Biochemist: The target is a luciferase domain-containing protein from Actinomycetota, possibly just one domain: MPEKTATANAVITAEVASWPGVEVAPHRFGGVAFMVGRRELGHLHGDRLADLPLTRALRDELLDAGRVEAHHVLPDSGWASRRIRTEDDVRDVIELLRLQYDRAMARRAS

The starting nanobody, numbered sequentially along its chain, is: QVQLVESGGGLVQAEGSLRLSCLVSGDIFSLSILGWYRQAPGKQREFVARIFYLDDTEYADSVRGRFTISKDNSKKTLYLQMGSLQPEDTAVYYCRLVSDGSYWGQGTQVTVSS

Predicted starting complex, target first:
Amino acid sequence: MPEKTATANAVITAEVASWPGVEVAPHRFGGVAFMVGRRELGHLHGDRLADLPLTRALRDELLDAGRVEAHHVLPDSGWASRRIRTEDDVRDVIELLRLQYDRAMARRAS
Amino acid sequence: QVQLVESGGGLVQAEGSLRLSCLVSGDIFSLSILGWYRQAPGKQREFVARIFYLDDTEYADSVRGRFTISKDNSKKTLYLQMGSLQPEDTAVYYCRLVSDGSYWGQGTQVTVSS
């Protein structure tokens, strides 16, 4: 029998926090933010939504591909949202956070 | 400076094959969404294929099953393997890289004769 179900937040946080240099910070309303130095990779609202501060170009490409949605509060920003309903969504959120992480680490190395 | 240089275009008979390459200079290749677009004279540039950061791919319906996008991070090279070519595939093919901005190559001509 599978063990008790881990929440999406717990699964994502466990993976992302394992990446060197990532700090997990509180986010408003009981959420979590993932930081590399002063740069935010993204944050979670409970188990249901991830928000990511993408470049406009990346956001636009990912919107076009249906991989993210415009941020529901800040639709004119570089922020994009991914709803979390399935295991595929969890995997995709981790992949988007990994993209943000690799970009952040490349900037620090230069 | 990010520069994209396409190669591999040319003249080919219908049902033939070509492989396009796009060499990317600069450090952002492996941090990017990469793709191919094409433009026939007098027509709008259209999407052909793209490959996402972690290797998921998408294709335009008109090329699905005939074209294959791939990349080699160590060589900073994006590829398009084109098979079963038809005259309607005739166009200038452009490499595109999306990261902090959108970057385009100069294009390579593909001409498919009947």

Structural biologist: All structures and binding effects here are predictions, obtained by scoring modelled interfaces rather than by measurement.

Biochemist: What does F29→R + S32→N + D55→S do?

Structural biologist: It is predicted to bind far worse, with no reliable pose. These CDR1 and CDR2 positions make no consistent target contact in the starting design, so lost contacts don't explain it. The swaps are dropped.

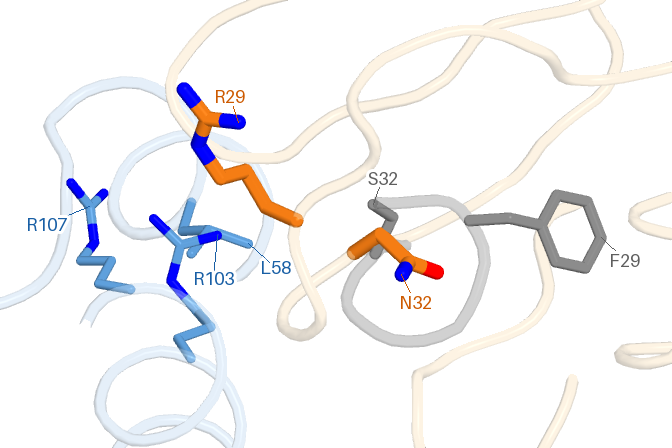
F29→R and S32→N overlaid on the earlier pose near target L58, R103 and R107, with old side chains gray, new ones orange and target residues blue. The close-ups each come from a single predicted structure, whose polar contacts are dashed; the text counts only contacts that most of the models share.

Biochemist: And E58→N + V98→L?

Structural biologist: That pair is expected to reduce affinity greatly, and its placement is uncertain. Binder E58 only grazes target A65, but V98 in CDR3 nestles against target A57, L58 and E61. Leucine may be too long there, though neither swap is isolated.

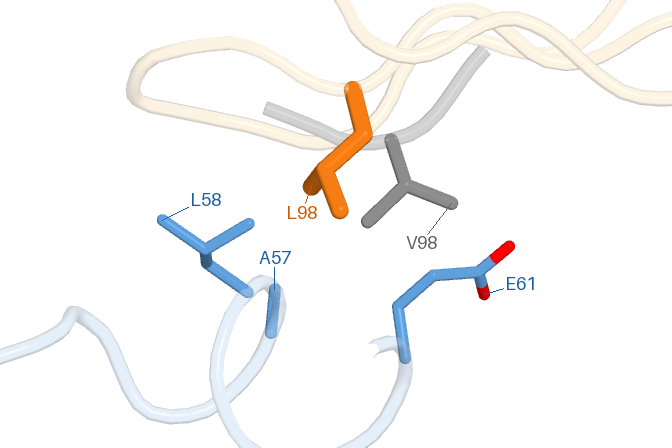
V98→L beside target A57, L58 and E61.

Biochemist: How about L31→P + L54→F + D56→S?

Structural biologist: This mutant is predicted to bind far better and becomes the working design. P31 in CDR1 keeps leucine's contacts with target D102 and R103 and adds L99. F54 in CDR2 extends from target E95 to R98. S56 trades a salt bridge to target R67 for a hydrogen bond, removing a negative charge near target E95. Binder D100 also gains a salt bridge to target R103. Broader packing and less repulsion may both contribute.

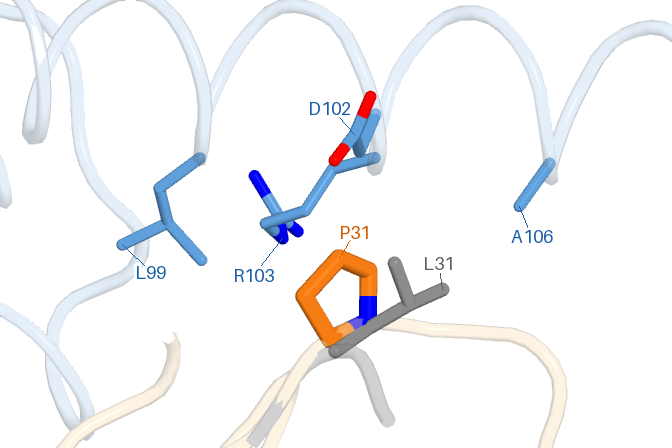
L31→P with target L99, D102, R103 and A106.

Biochemist: From there, what about P31→I + R50→N?

Structural biologist: It is inferior by the score. I31 gains a backbone hydrogen bond to target R103 but loses L99. In CDR2, R50 forms salt bridges with target E61 and D64, whereas N50 only hydrogen-bonds to E61. A short, neutral side chain probably serves that acidic pair less well.

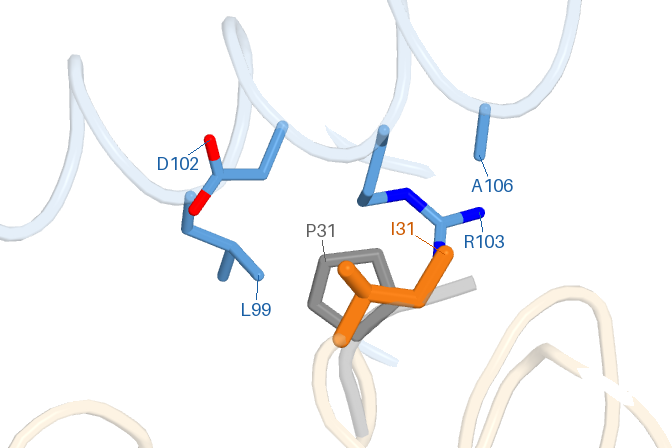
P31→I with target L99, D102, R103 and A106.

Biochemist: What happens with F52→E + S56→W?

Structural biologist: Those swaps are expected to hurt badly. Binder F52 lies against target L62, A65 and R67; glutamate forms a salt bridge with R67 but abandons the other two. W56 touches target R67 and R91 and hydrogen-bonds to E95. The new contacts apparently cannot replace the ring's hydrophobic packing.

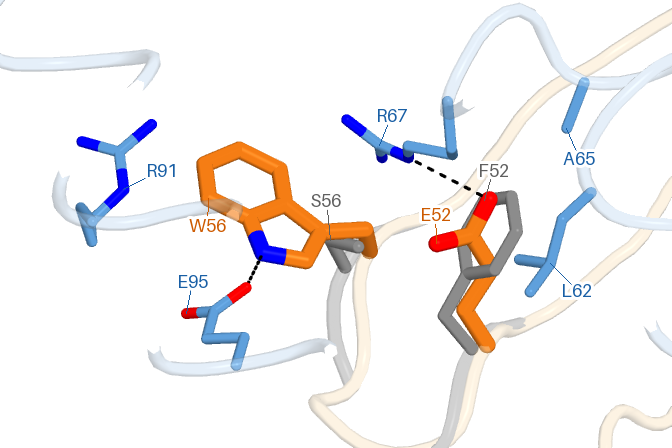
F52→E and S56→W among target L62, A65, R67, R91 and E95.

Biochemist: And Y53→H + V98→N + D100→Q?

Structural biologist: Much weaker binding is predicted, without a dependable pose. Binder Y53 rests on target L99 and hydrogen-bonds to D102, which the shorter histidine may not manage. The other swaps put a polar group by target L58 and remove the charge paired with target R103. Any could be responsible.

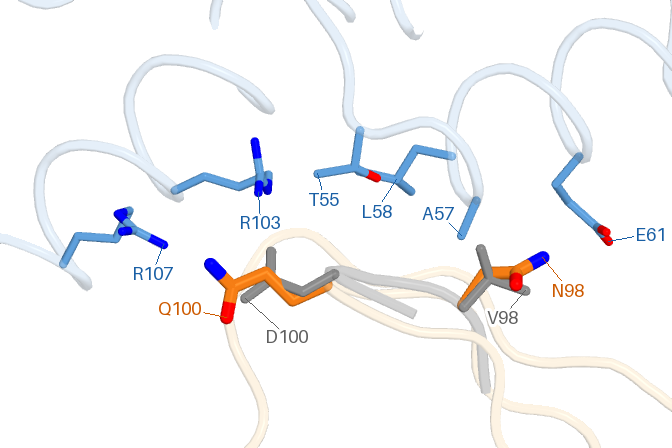
V98→N and D100→Q overlaid on the earlier pose near target A57, L58, E61 and R103.

Biochemist: What about S30→I + R50→Y + F52→R?

Structural biologist: By the score it is far inferior, and it finds no convincing placement. Binder S30 merely brushes target A106. The likelier trouble is losing R50's salt bridges while putting a positive charge beside target L62 and R67.

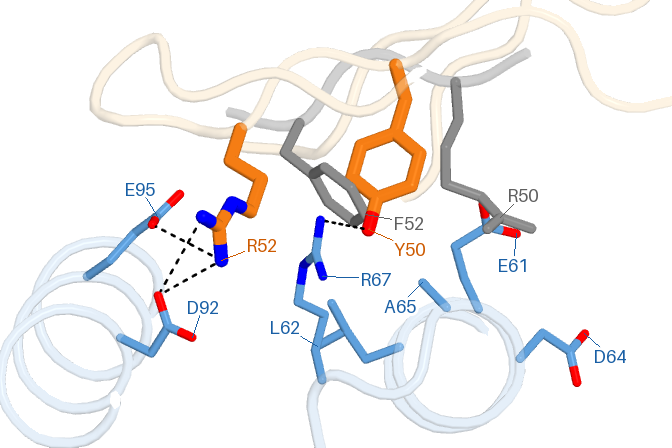
F52→R and R50→Y near target E61, L62, D64, A65 and R67.

Biochemist: How does P31→L + F54→L + S56→E fare?

Structural biologist: It is predicted to bind much more weakly. The restored leucines lose target L99 and R98, respectively. E56 forms a salt bridge with target R67 but lies near the target's acidic D92 and E95. This largely recreates the starting arrangement, suggesting that this bridge comes with a cost.

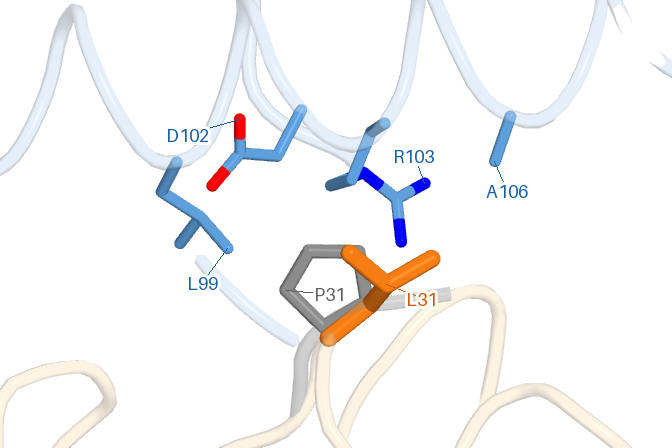
P31→L with target L99, D102, R103 and A106.

Biochemist: And Y53→K + R96→Y + V98→F?

Structural biologist: A large drop in affinity is expected, and the pose is unresolved. The mutant gives up the tyrosine on target L99 and D102, along with CDR3's salt bridge from R96 to target E61. Phenylalanine might also crowd valine's spot against the target helix.

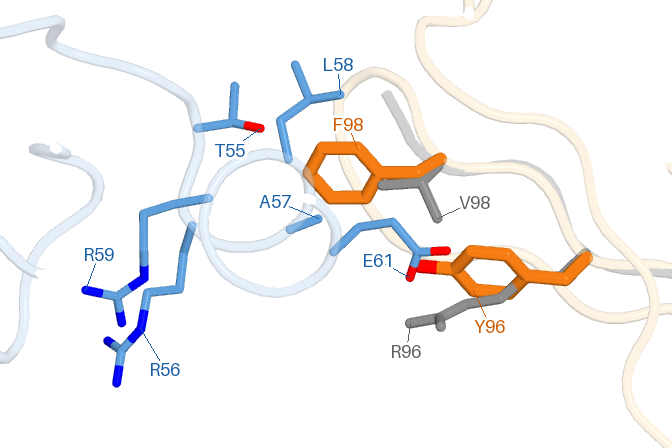
V98→F and R96→Y overlaid on the earlier pose near target T55, A57, L58 and E61.

Biochemist: What does R50→L + D100→H do?

Structural biologist: It is predicted to bind far worse, with no trustworthy pose. Both swaps remove salt-bridging side chains, the first facing target E61 and D64, the second target R103. Their shares of the loss can't be separated.

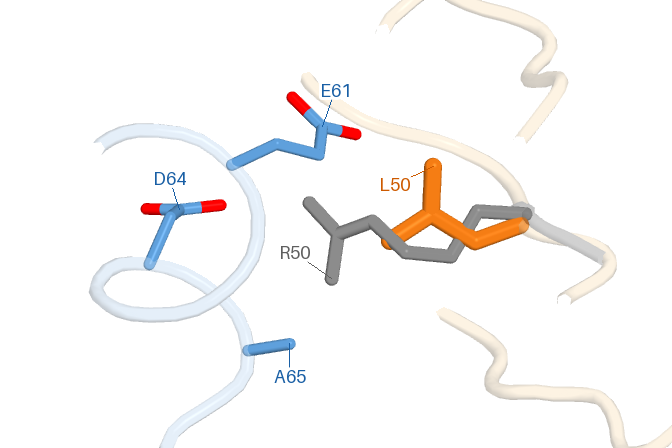
R50→L overlaid on the earlier pose near target E61, D64 and A65.

Biochemist: How about I33→T + Y53→H + S56→D?

Structural biologist: This combination is expected to hurt greatly and leaves the placement uncertain. I33 in CDR1 covers target L58, E61 and L62, and threonine offers those leucines less hydrophobic surface. Losing the tyrosine and returning an acid near target E95 could add to the damage.

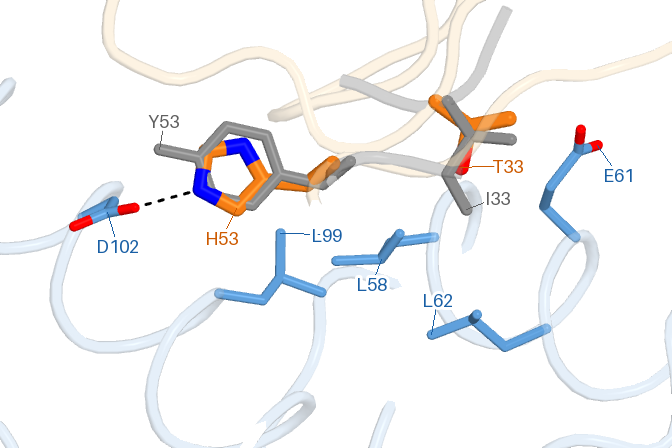
I33→T and Y53→H with target L58, E61, L62, L99 and D102.

Biochemist: And F52→W + F54→T?

Structural biologist: The prediction is weaker binding. W52 retains target L62 and R67 but loses A65, while T54 makes no lasting contact. Binder I33 also loses target L58 and L62, and P31 loses target L99. Perhaps the larger ring disturbs its neighbours, or threonine is too small to support the packing.

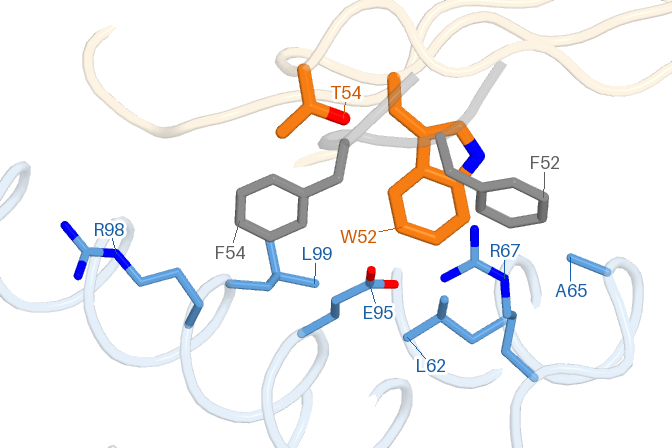
F52→W and F54→T among target L62, A65, R67, E95, R98 and L99.

Biochemist: What about R50→E + F54→L?

Structural biologist: That is far inferior by the score, with no settled pose. E50 would face the target's E61 and D64, probably turning attraction into repulsion. The ring against target E95 and R98 goes too.

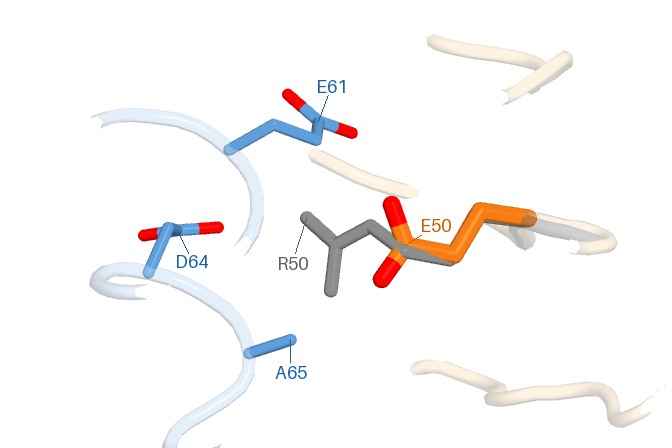
R50→E overlaid on the earlier pose near target E61, D64 and A65.

Biochemist: And F29→R + S32→N + E58→N?

Structural biologist: These are expected to enhance affinity, and all three enter the working design. The contacts explain little: R29 skims target A106, A109 and S110, N32 has no regular partner, N58 still touches target A65, and P31 loses target L99. Removing an acid near the target's acidic stretch might help. Each swap appeared earlier in a poorly scoring mutant, so background and accompanying swaps matter.

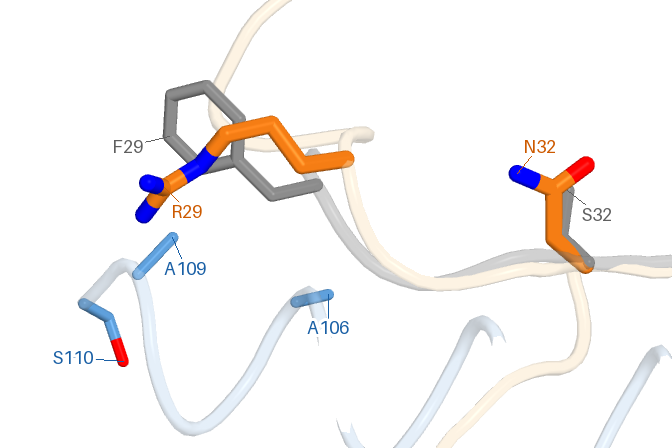
F29→R and S32→N near target A106, A109 and S110.

Biochemist: What happens with R29→F + F54→L?

Structural biologist: The mutant is predicted to bind worse. F29 grazes only target A106, L54 still touches target E95 and R98, and P31 regains target L99. Such small changes don't clearly explain the result, although leucine may cover the surface less fully than a ring.

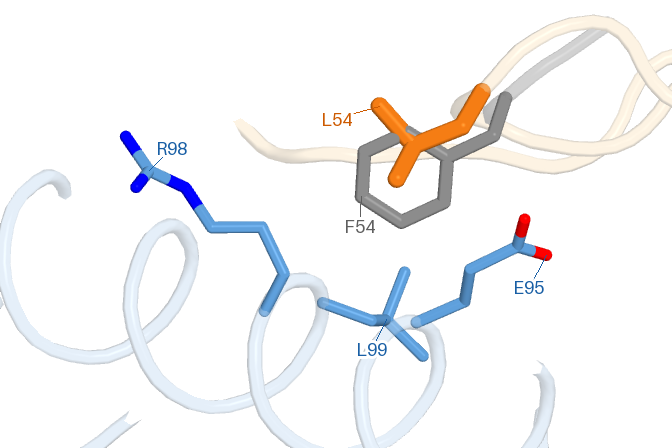
F54→L with target E95, R98 and L99.

Biochemist: How about P31→L + V98→H?

Structural biologist: Affinity is expected to fall sharply, and the pose shifts. L31 loses steady contact, while H98 hydrogen-bonds to target E61 but leaves A57. Binder I33 loses target L58, and Y53 loses both its packing on target L99 and its bond to D102. New hydrogen bonds from binder S30 and N32 to target D102 apparently don't compensate.

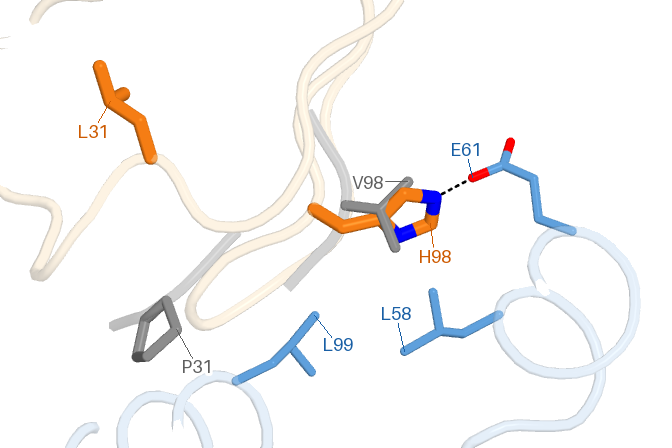
V98→H and P31→L near target L58, E61 and L99, with the old binder overlaid on the new pose.

Biochemist: And N58→Q + R96→N?

Structural biologist: It is predicted to bind more tightly, and both swaps are kept. The longer Q58 still packs against target A65 and now hydrogen-bonds to its backbone. N96 gives up the salt bridge to target E61, retaining only a glancing contact. That bridge seems dispensable, perhaps because binder R50 already pairs with E61.

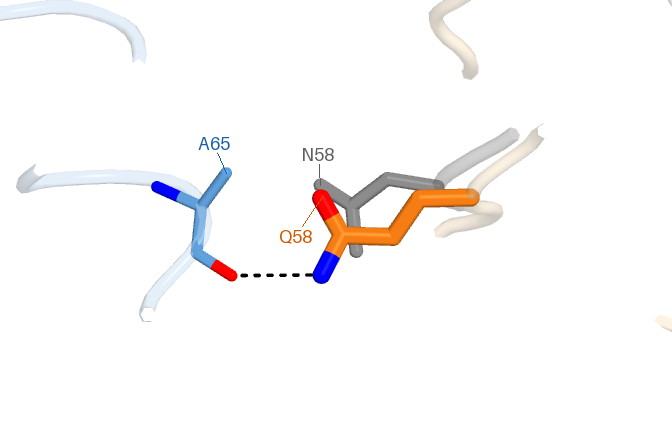
N58→Q beside target A65.

Biochemist: Which design is best overall?

Structural biologist: That last one, which is predicted to bind far better than the start, with a confidently modelled interface. It carries F29→R + L31→P + S32→N + L54→F + D56→S + E58→Q + R96→N: QVQLVESGGGLVQAEGSLRLSCLVSGDIRSPNILGWYRQAPGKQREFVARIFYFDSTQYADSVRGRFTISKDNSKKTLYLQMGSLQPEDTAVYYCNLVSDGSYWGQGTQVTVSS

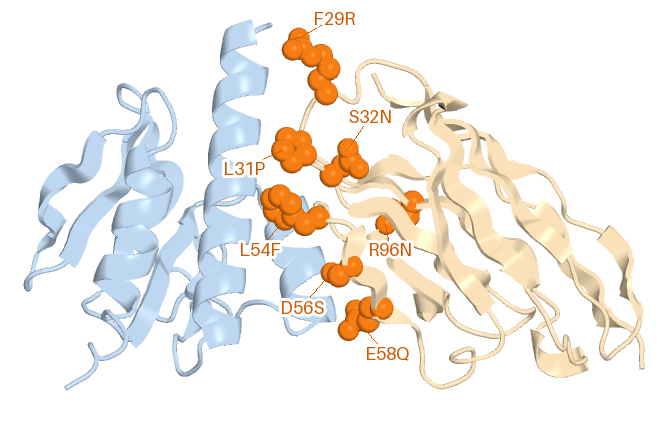
The final complex, with the target pale blue, the binder pale orange and side chains differing from the start as orange spheres.

Biochemist: So what does this target want from a binder?

Structural biologist: The predictions favor close packing along two helical stretches, though grouped swaps make each position's role an inference. Against target A57 to A65 and the adjoining R67, they favor compact hydrophobic I33 and V98, plus phenylalanine at 52. Binder R50 supplies the positive charge for target E61 and D64. Hydrogen bonds run from binder Y37 in the framework to target E61, and from the backbones of binder S99 and target A65 to target T55 and binder Q58, respectively.

Against target E95 to R103, they favor proline at 31, tyrosine at 53 for both packing and a hydrogen bond, and an aromatic ring at 54. At binder position 56, small, neutral serine reaches target R67 without repelling E95.

They disfavor losing R50 or Y53, making 33 polar, putting charge at 52 or an acid at 56, and placing larger or polar side chains at 98. An extra salt bridge appears to be a poor trade when it costs packing or brings like charges together.